Engineer: This site on an SseB protein N-terminal domain-containing protein from Enterococcus mixes positive charges, small polar threonines and hydrophobic side chains on a largely helical surface. How does a nanobody satisfy them all?

The target sequence: MRARDLLTALTTTTQQEYQGIYLSRKETLVPFTTIAQDASGNLILFFEPNRPPLSIKELYTSLMLHKNLPLLYWDGEERQKVYGFREEDQQIIL

The starting nanobody, numbered sequentially rather than by an antibody scheme: EVQLVESGGGLVQAGGSLRLSCAASGFISRAVVSTWYRQAPGKEREWVAAILRNGVELYADSVKGRFTISRDNSKNTVYLQMNSLKPEDTAVYYCNVDYELAPGVHRDYWGQGTQVTVSS

Analyst: Every structure and binding effect here is computed, not measured. Initially, binder V33, W47 and A50 gather around target M64, while binder L52, V56 and L58 lie against target Y60. In CDR3, D98 and D108 pair with target R4 and K67.

Engineer: Does L52R+D108G improve recognition of the target?

Analyst: No, predicted recognition worsens greatly. With no reliable pose, the new contacts are unknown. One mutation puts charge where CDR2 leucine touches target L7, T11 and Y60; the other removes the aspartate bridging to R4 and K67. Either could be responsible.

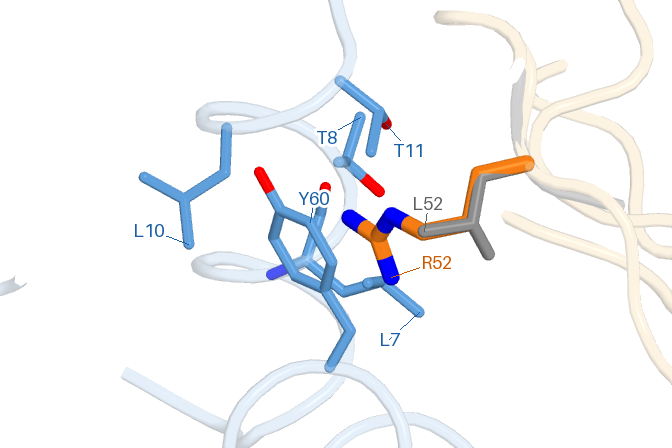
L52R laid onto the earlier pose near target L7, T11 and Y60, with the old side chain gray, the new orange and target residues blue. The close-ups each come from a single predicted structure, whose polar contacts are dashed; the discussion ignores those that don't recur across predictions.

Engineer: Is N96E+H106Q harmful or helpful to the complex?

Analyst: Helpful, as modelled. In CDR3, N96 only grazes target K67, whereas glutamate forms a salt bridge. H106 rests against target R4 and T8, and glutamine adds hydrogen bonds to both. Their contributions cannot be separated, and both enter the incumbent, the best design so far.

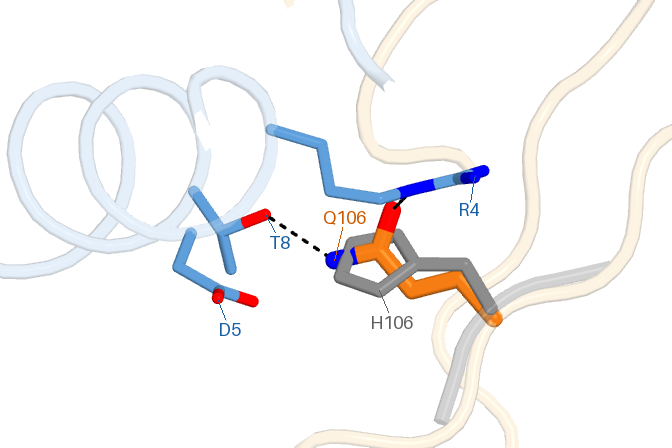
H106Q beside target R4, D5 and T8.

Engineer: Does the V56N+Q106T variant hold onto the target as well as the incumbent?

Analyst: No, it is predicted to hold less well. In CDR2, asparagine keeps valine's contact with target Y60 but loses K57. The shorter threonine retains only the hydrogen bond to target R4. Either loss may matter.

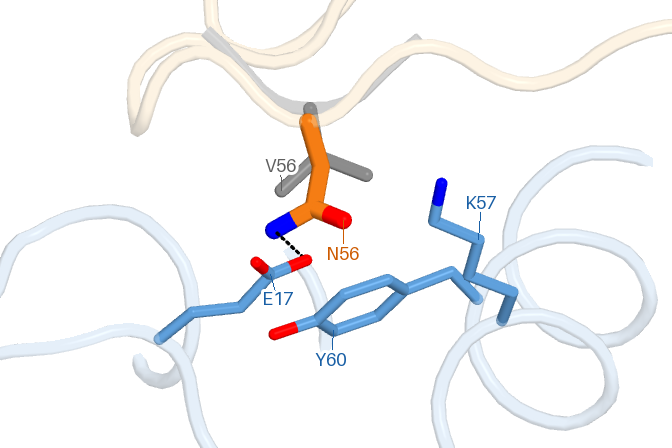
V56N near target E17, K57 and Y60.

Engineer: What does E57T do to binding?

Analyst: Nothing notable; predicted binding holds steady. This CDR2 glutamate hardly reaches target K57. The threonine variant gains a backbone hydrogen bond there, and binder R53 bonds to the backbone of target T8, without evident benefit. The incumbent stays.

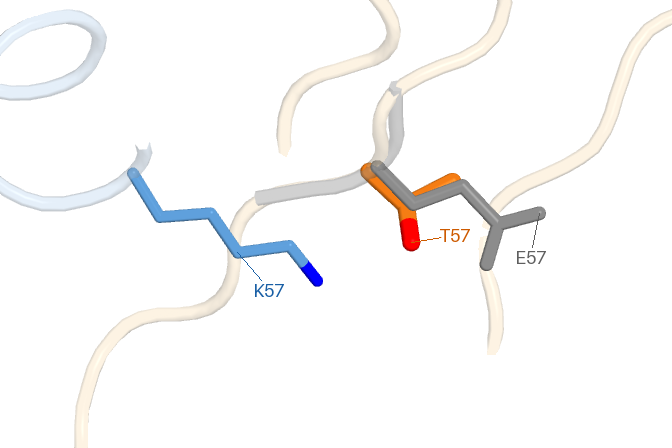
E57T beside target K57.

Engineer: In which direction does Q106Y shift affinity?

Analyst: Upward; predicted affinity rises. Glutamine reaches target R4 and T8, while tyrosine spreads across R2, R4, D5 and T8, hydrogen-bonding to D5, T8 and the R4 backbone. The backbone of binder G104 also bonds to R2. A broad ring with a polar tip seems to suit this patch, and Y106 joins the incumbent.

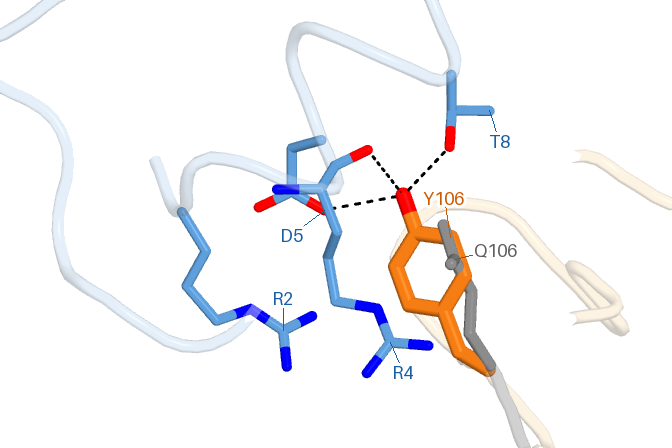
Q106Y among target R2, R4, D5 and T8.

Engineer: What is your best estimate for E57L: does it strengthen, weaken or preserve binding?

Analyst: Preserves it, by this prediction, so the incumbent stands. Like threonine, leucine turns a glancing contact with target K57 into a backbone hydrogen bond. The side chain here apparently matters little.

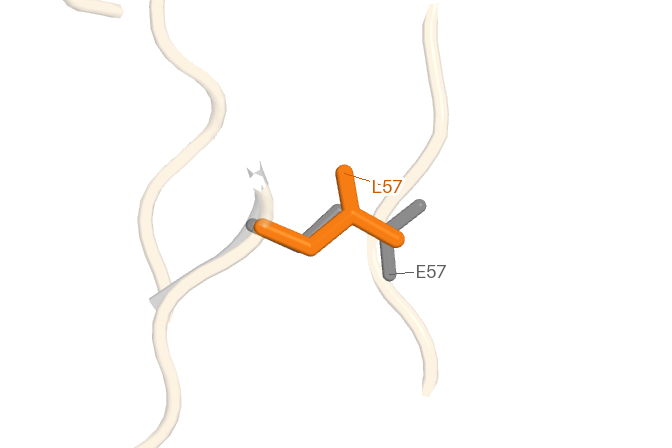
E57L, with no target residue close enough to draw.

Engineer: Does S29F confer improved recognition?

Analyst: No; predicted recognition is unaffected. Neither serine nor phenylalanine at this CDR1 position makes lasting contact with the target, so the ring presumably has nothing to settle against. It is not kept.

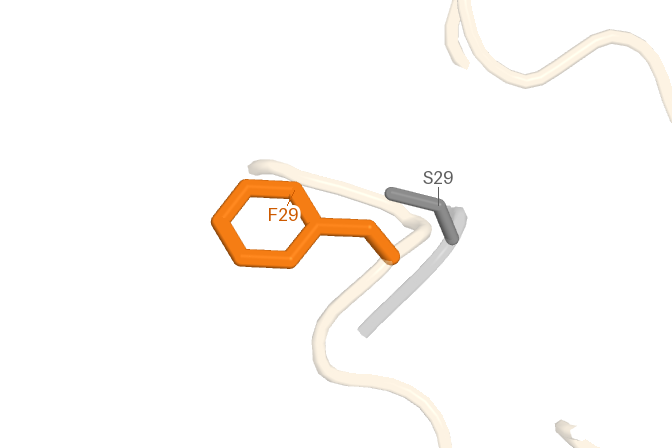
S29F, with no target residue near enough to show.

Engineer: Is R53I+E96N harmful or helpful?

Analyst: Neither; roughly neutral in the prediction. In CDR2, isoleucine trades arginine's hydrogen bond to target T12 for packing against T11 and T12. Binder 96 loses its salt bridge to K67, and binder D108 its bridge to R4. New packing may offset those losses, or they may be cheap. The incumbent is unchanged.

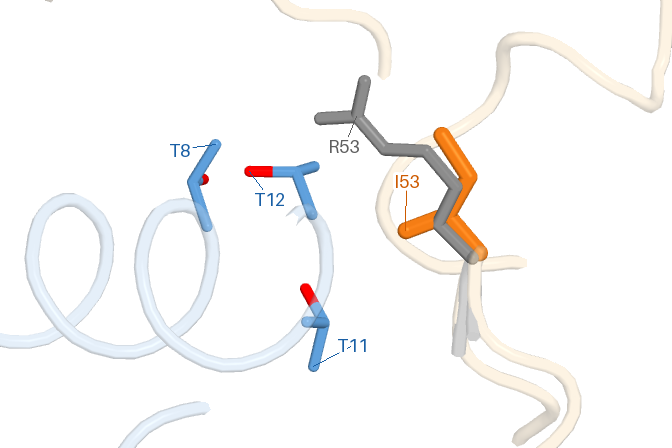
R53I near target T8, T11 and T12.

Engineer: Does the R53S+N54R variant hold on as well as before?

Analyst: No, its modelled hold is weaker. Serine bonds to the backbone of target T11 instead of to T12. Arginine extends asparagine's T11 contact to target T13, Q15 and Q16, adding hydrogen bonds. That wider reach does not explain the decline.

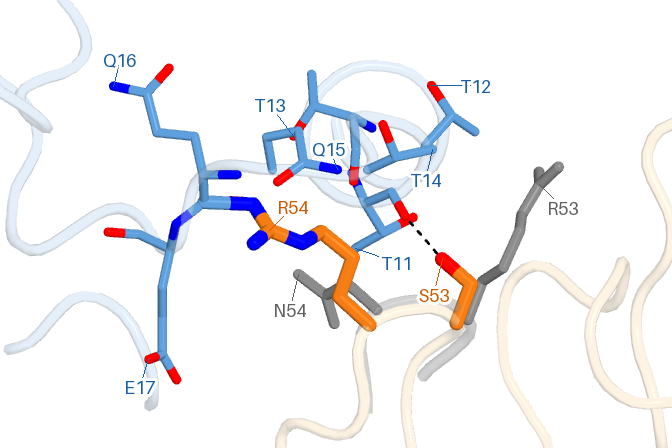
R53S+N54R along target T11 through E17.

Engineer: What does R53I+D108K do to binding?

Analyst: It sharply weakens predicted binding. Isoleucine again swaps the T12 hydrogen bond for packing, while lysine loses both of aspartate's salt bridges. Since R53I is tolerated in its earlier pairing, the likelier cause is placing positive charge near target R4 and K67.

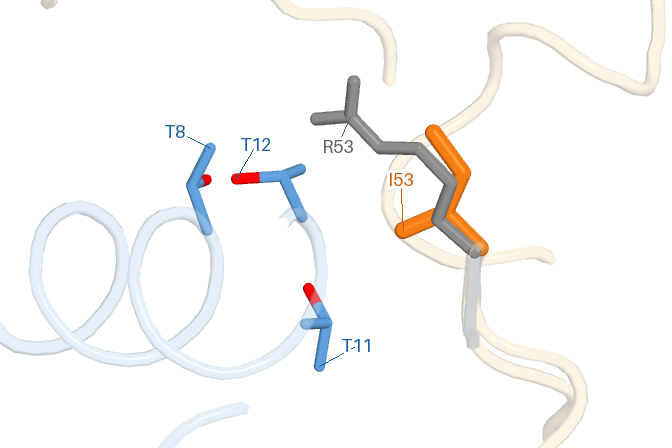
R53I beside target T8, T11 and T12.

Engineer: Which way does N54S+L58W shift affinity?

Analyst: Downward; predicted affinity drops steeply, and no dependable pose emerges. In the incumbent's CDR2, N54 touches target T11 and L58 fits against target K57 and Y60. Tryptophan may be too bulky, but this step cannot exclude an effect of the serine.

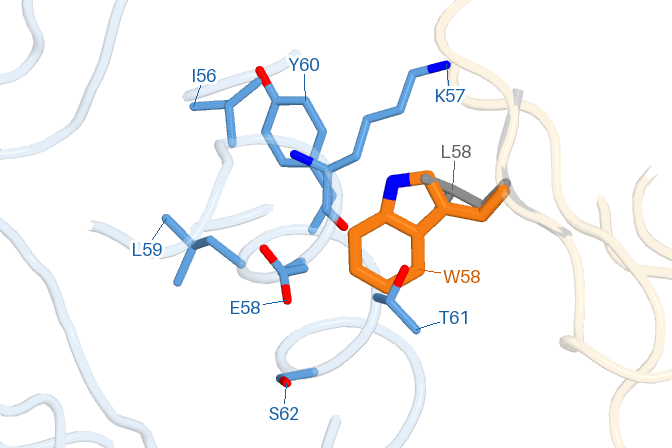
L58W laid onto the earlier pose beside target K57, Y60 and T61.

Engineer: By your estimate, does D108N strengthen, weaken or preserve binding?

Analyst: Weakens it, by this prediction. Asparagine is about the same size but neutral, and the salt bridges to target R4 and K67 give way to a faint touch on K67. This lone mutation points to the negative charge itself as important.

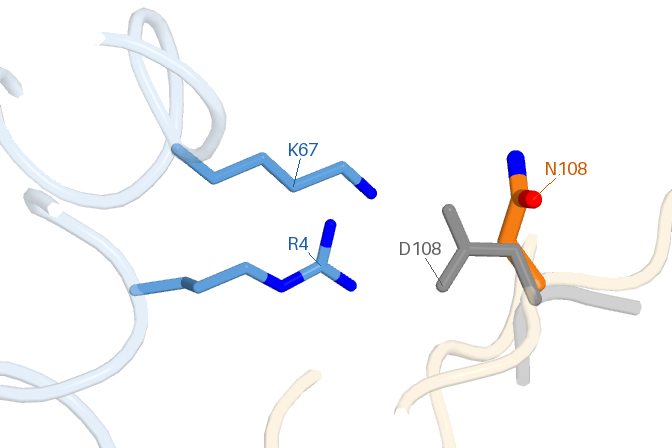
D108N near target R4 and K67.

Engineer: Does V33A+A50P improve recognition?

Analyst: No, predicted recognition is far worse. Both original residues touch target M64. Alanine in CDR1 no longer reaches it, while proline in CDR2 still does. Lost hydrophobic packing or backbone strain from proline could each contribute.

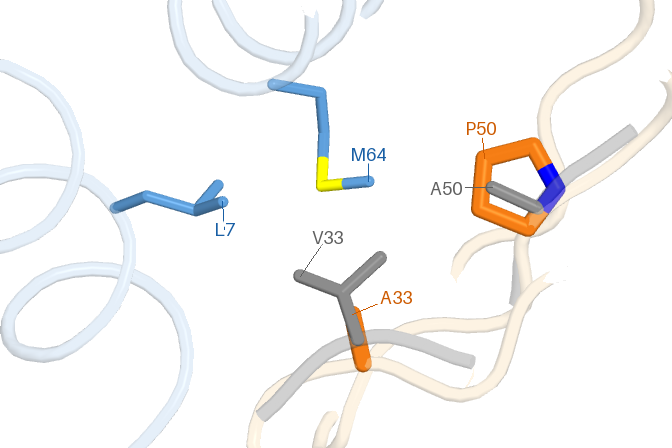
V33A+A50P near target L7 and M64.

Engineer: Is L52I+D108F harmful or helpful?

Analyst: Very harmful, as modelled. Isoleucine gives up leucine's packing on target T11 and Y60, merely brushing L7 and T11, and phenylalanine loses aspartate's salt bridges. Binder R53 and N54 gain hydrogen bonds to T11 and Y60, but V33 and A50 leave M64. The interface seems to shift, with neither mutation separately accountable.

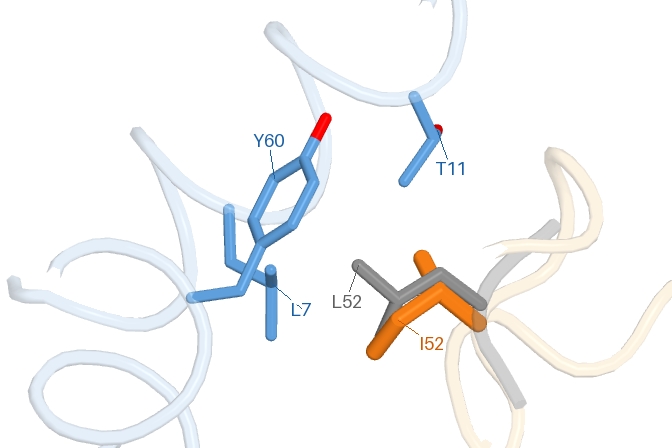
L52I near target L7, T11 and Y60.

Engineer: Does the E96G+E100A variant hold on as well as the incumbent?

Analyst: Yes, and it is predicted to hold better. Yet glycine loses the salt bridge to target K67, and CDR3 position 100 only skims target T8 either way. Binder Y106 also loses its T8 contacts and its bond to the R4 backbone. The contacts do not explain the gain, though they suggest the E96 bridge is dispensable. Both mutations enter the incumbent.

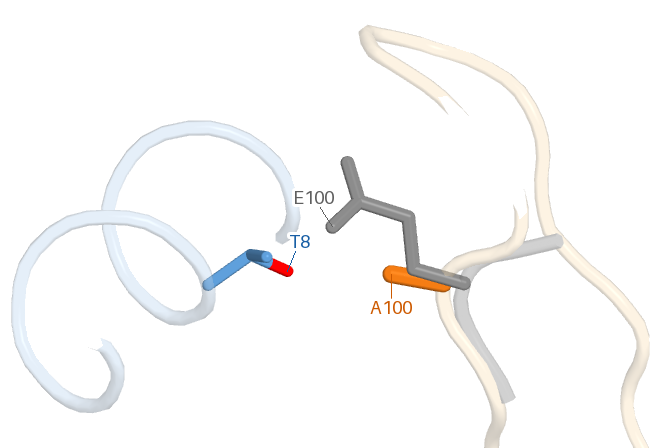
E100A near target T8.

Engineer: What does Y106L do to binding?

Analyst: It greatly weakens predicted binding. Tyrosine covers target R2, R4 and D5 and hydrogen-bonds to D5; leucine touches only R4, and binder G104 loses its bond to R2. Hydrophobicity alone apparently cannot replace the ring's reach and polarity.

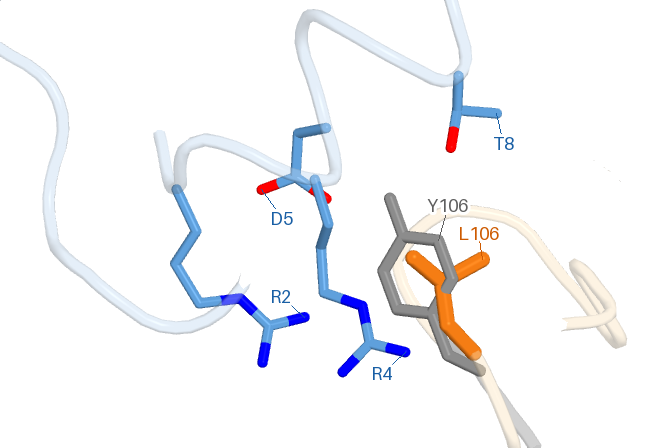
Y106L among target R2, R4, D5 and T8.

Engineer: Which design comes out best?

Analyst: The incumbent, carrying N96G+E100A+H106Y relative to the start. It is predicted to bind far better, with a confidently modelled interface.

Its sequence: EVQLVESGGGLVQAGGSLRLSCAASGFISRAVVSTWYRQAPGKEREWVAAILRNGVELYADSVKGRFTISRDNSKNTVYLQMNSLKPEDTAVYYCGVDYALAPGVYRDYWGQGTQVTVSS

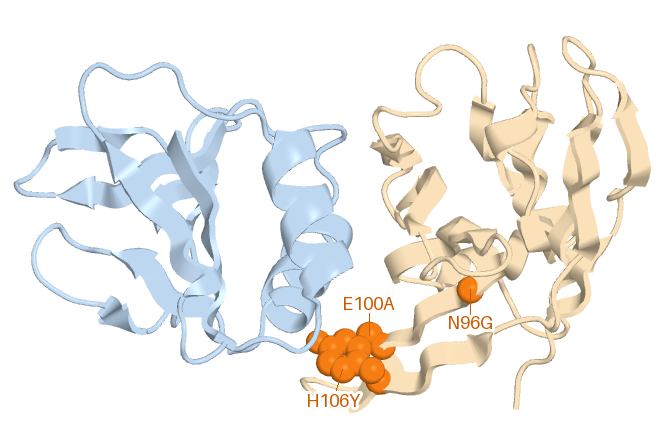
The whole final complex, target pale blue and binder pale orange, with side chains that differ from the start as orange spheres.

Engineer: So what does this target want from a binder?

Analyst: The predictions most directly favor two CDR3 features: tyrosine at 106, covering target R2, R4 and D5, and a negative charge at 108, facing R4 and K67. Binder D98 also pairs with K67, though it is never varied. More acid is not automatically better, since G96 with A100 outperforms two glutamates.

They also favor keeping the hydrophobic core: binder V33, W47 and A50 around target M64, and L52, V56 and L58 against Y60. That evidence is less direct, because W47 is untested and the others change only in paired mutations. Binder positions 29 and 57 look tolerant, but offer no gain with the residues tried.

They argue against neutralizing or reversing the charge at 108, replacing Y106 with leucine, or putting charge, extra bulk or proline into the core. Added contacts alone do not guarantee better predicted binding.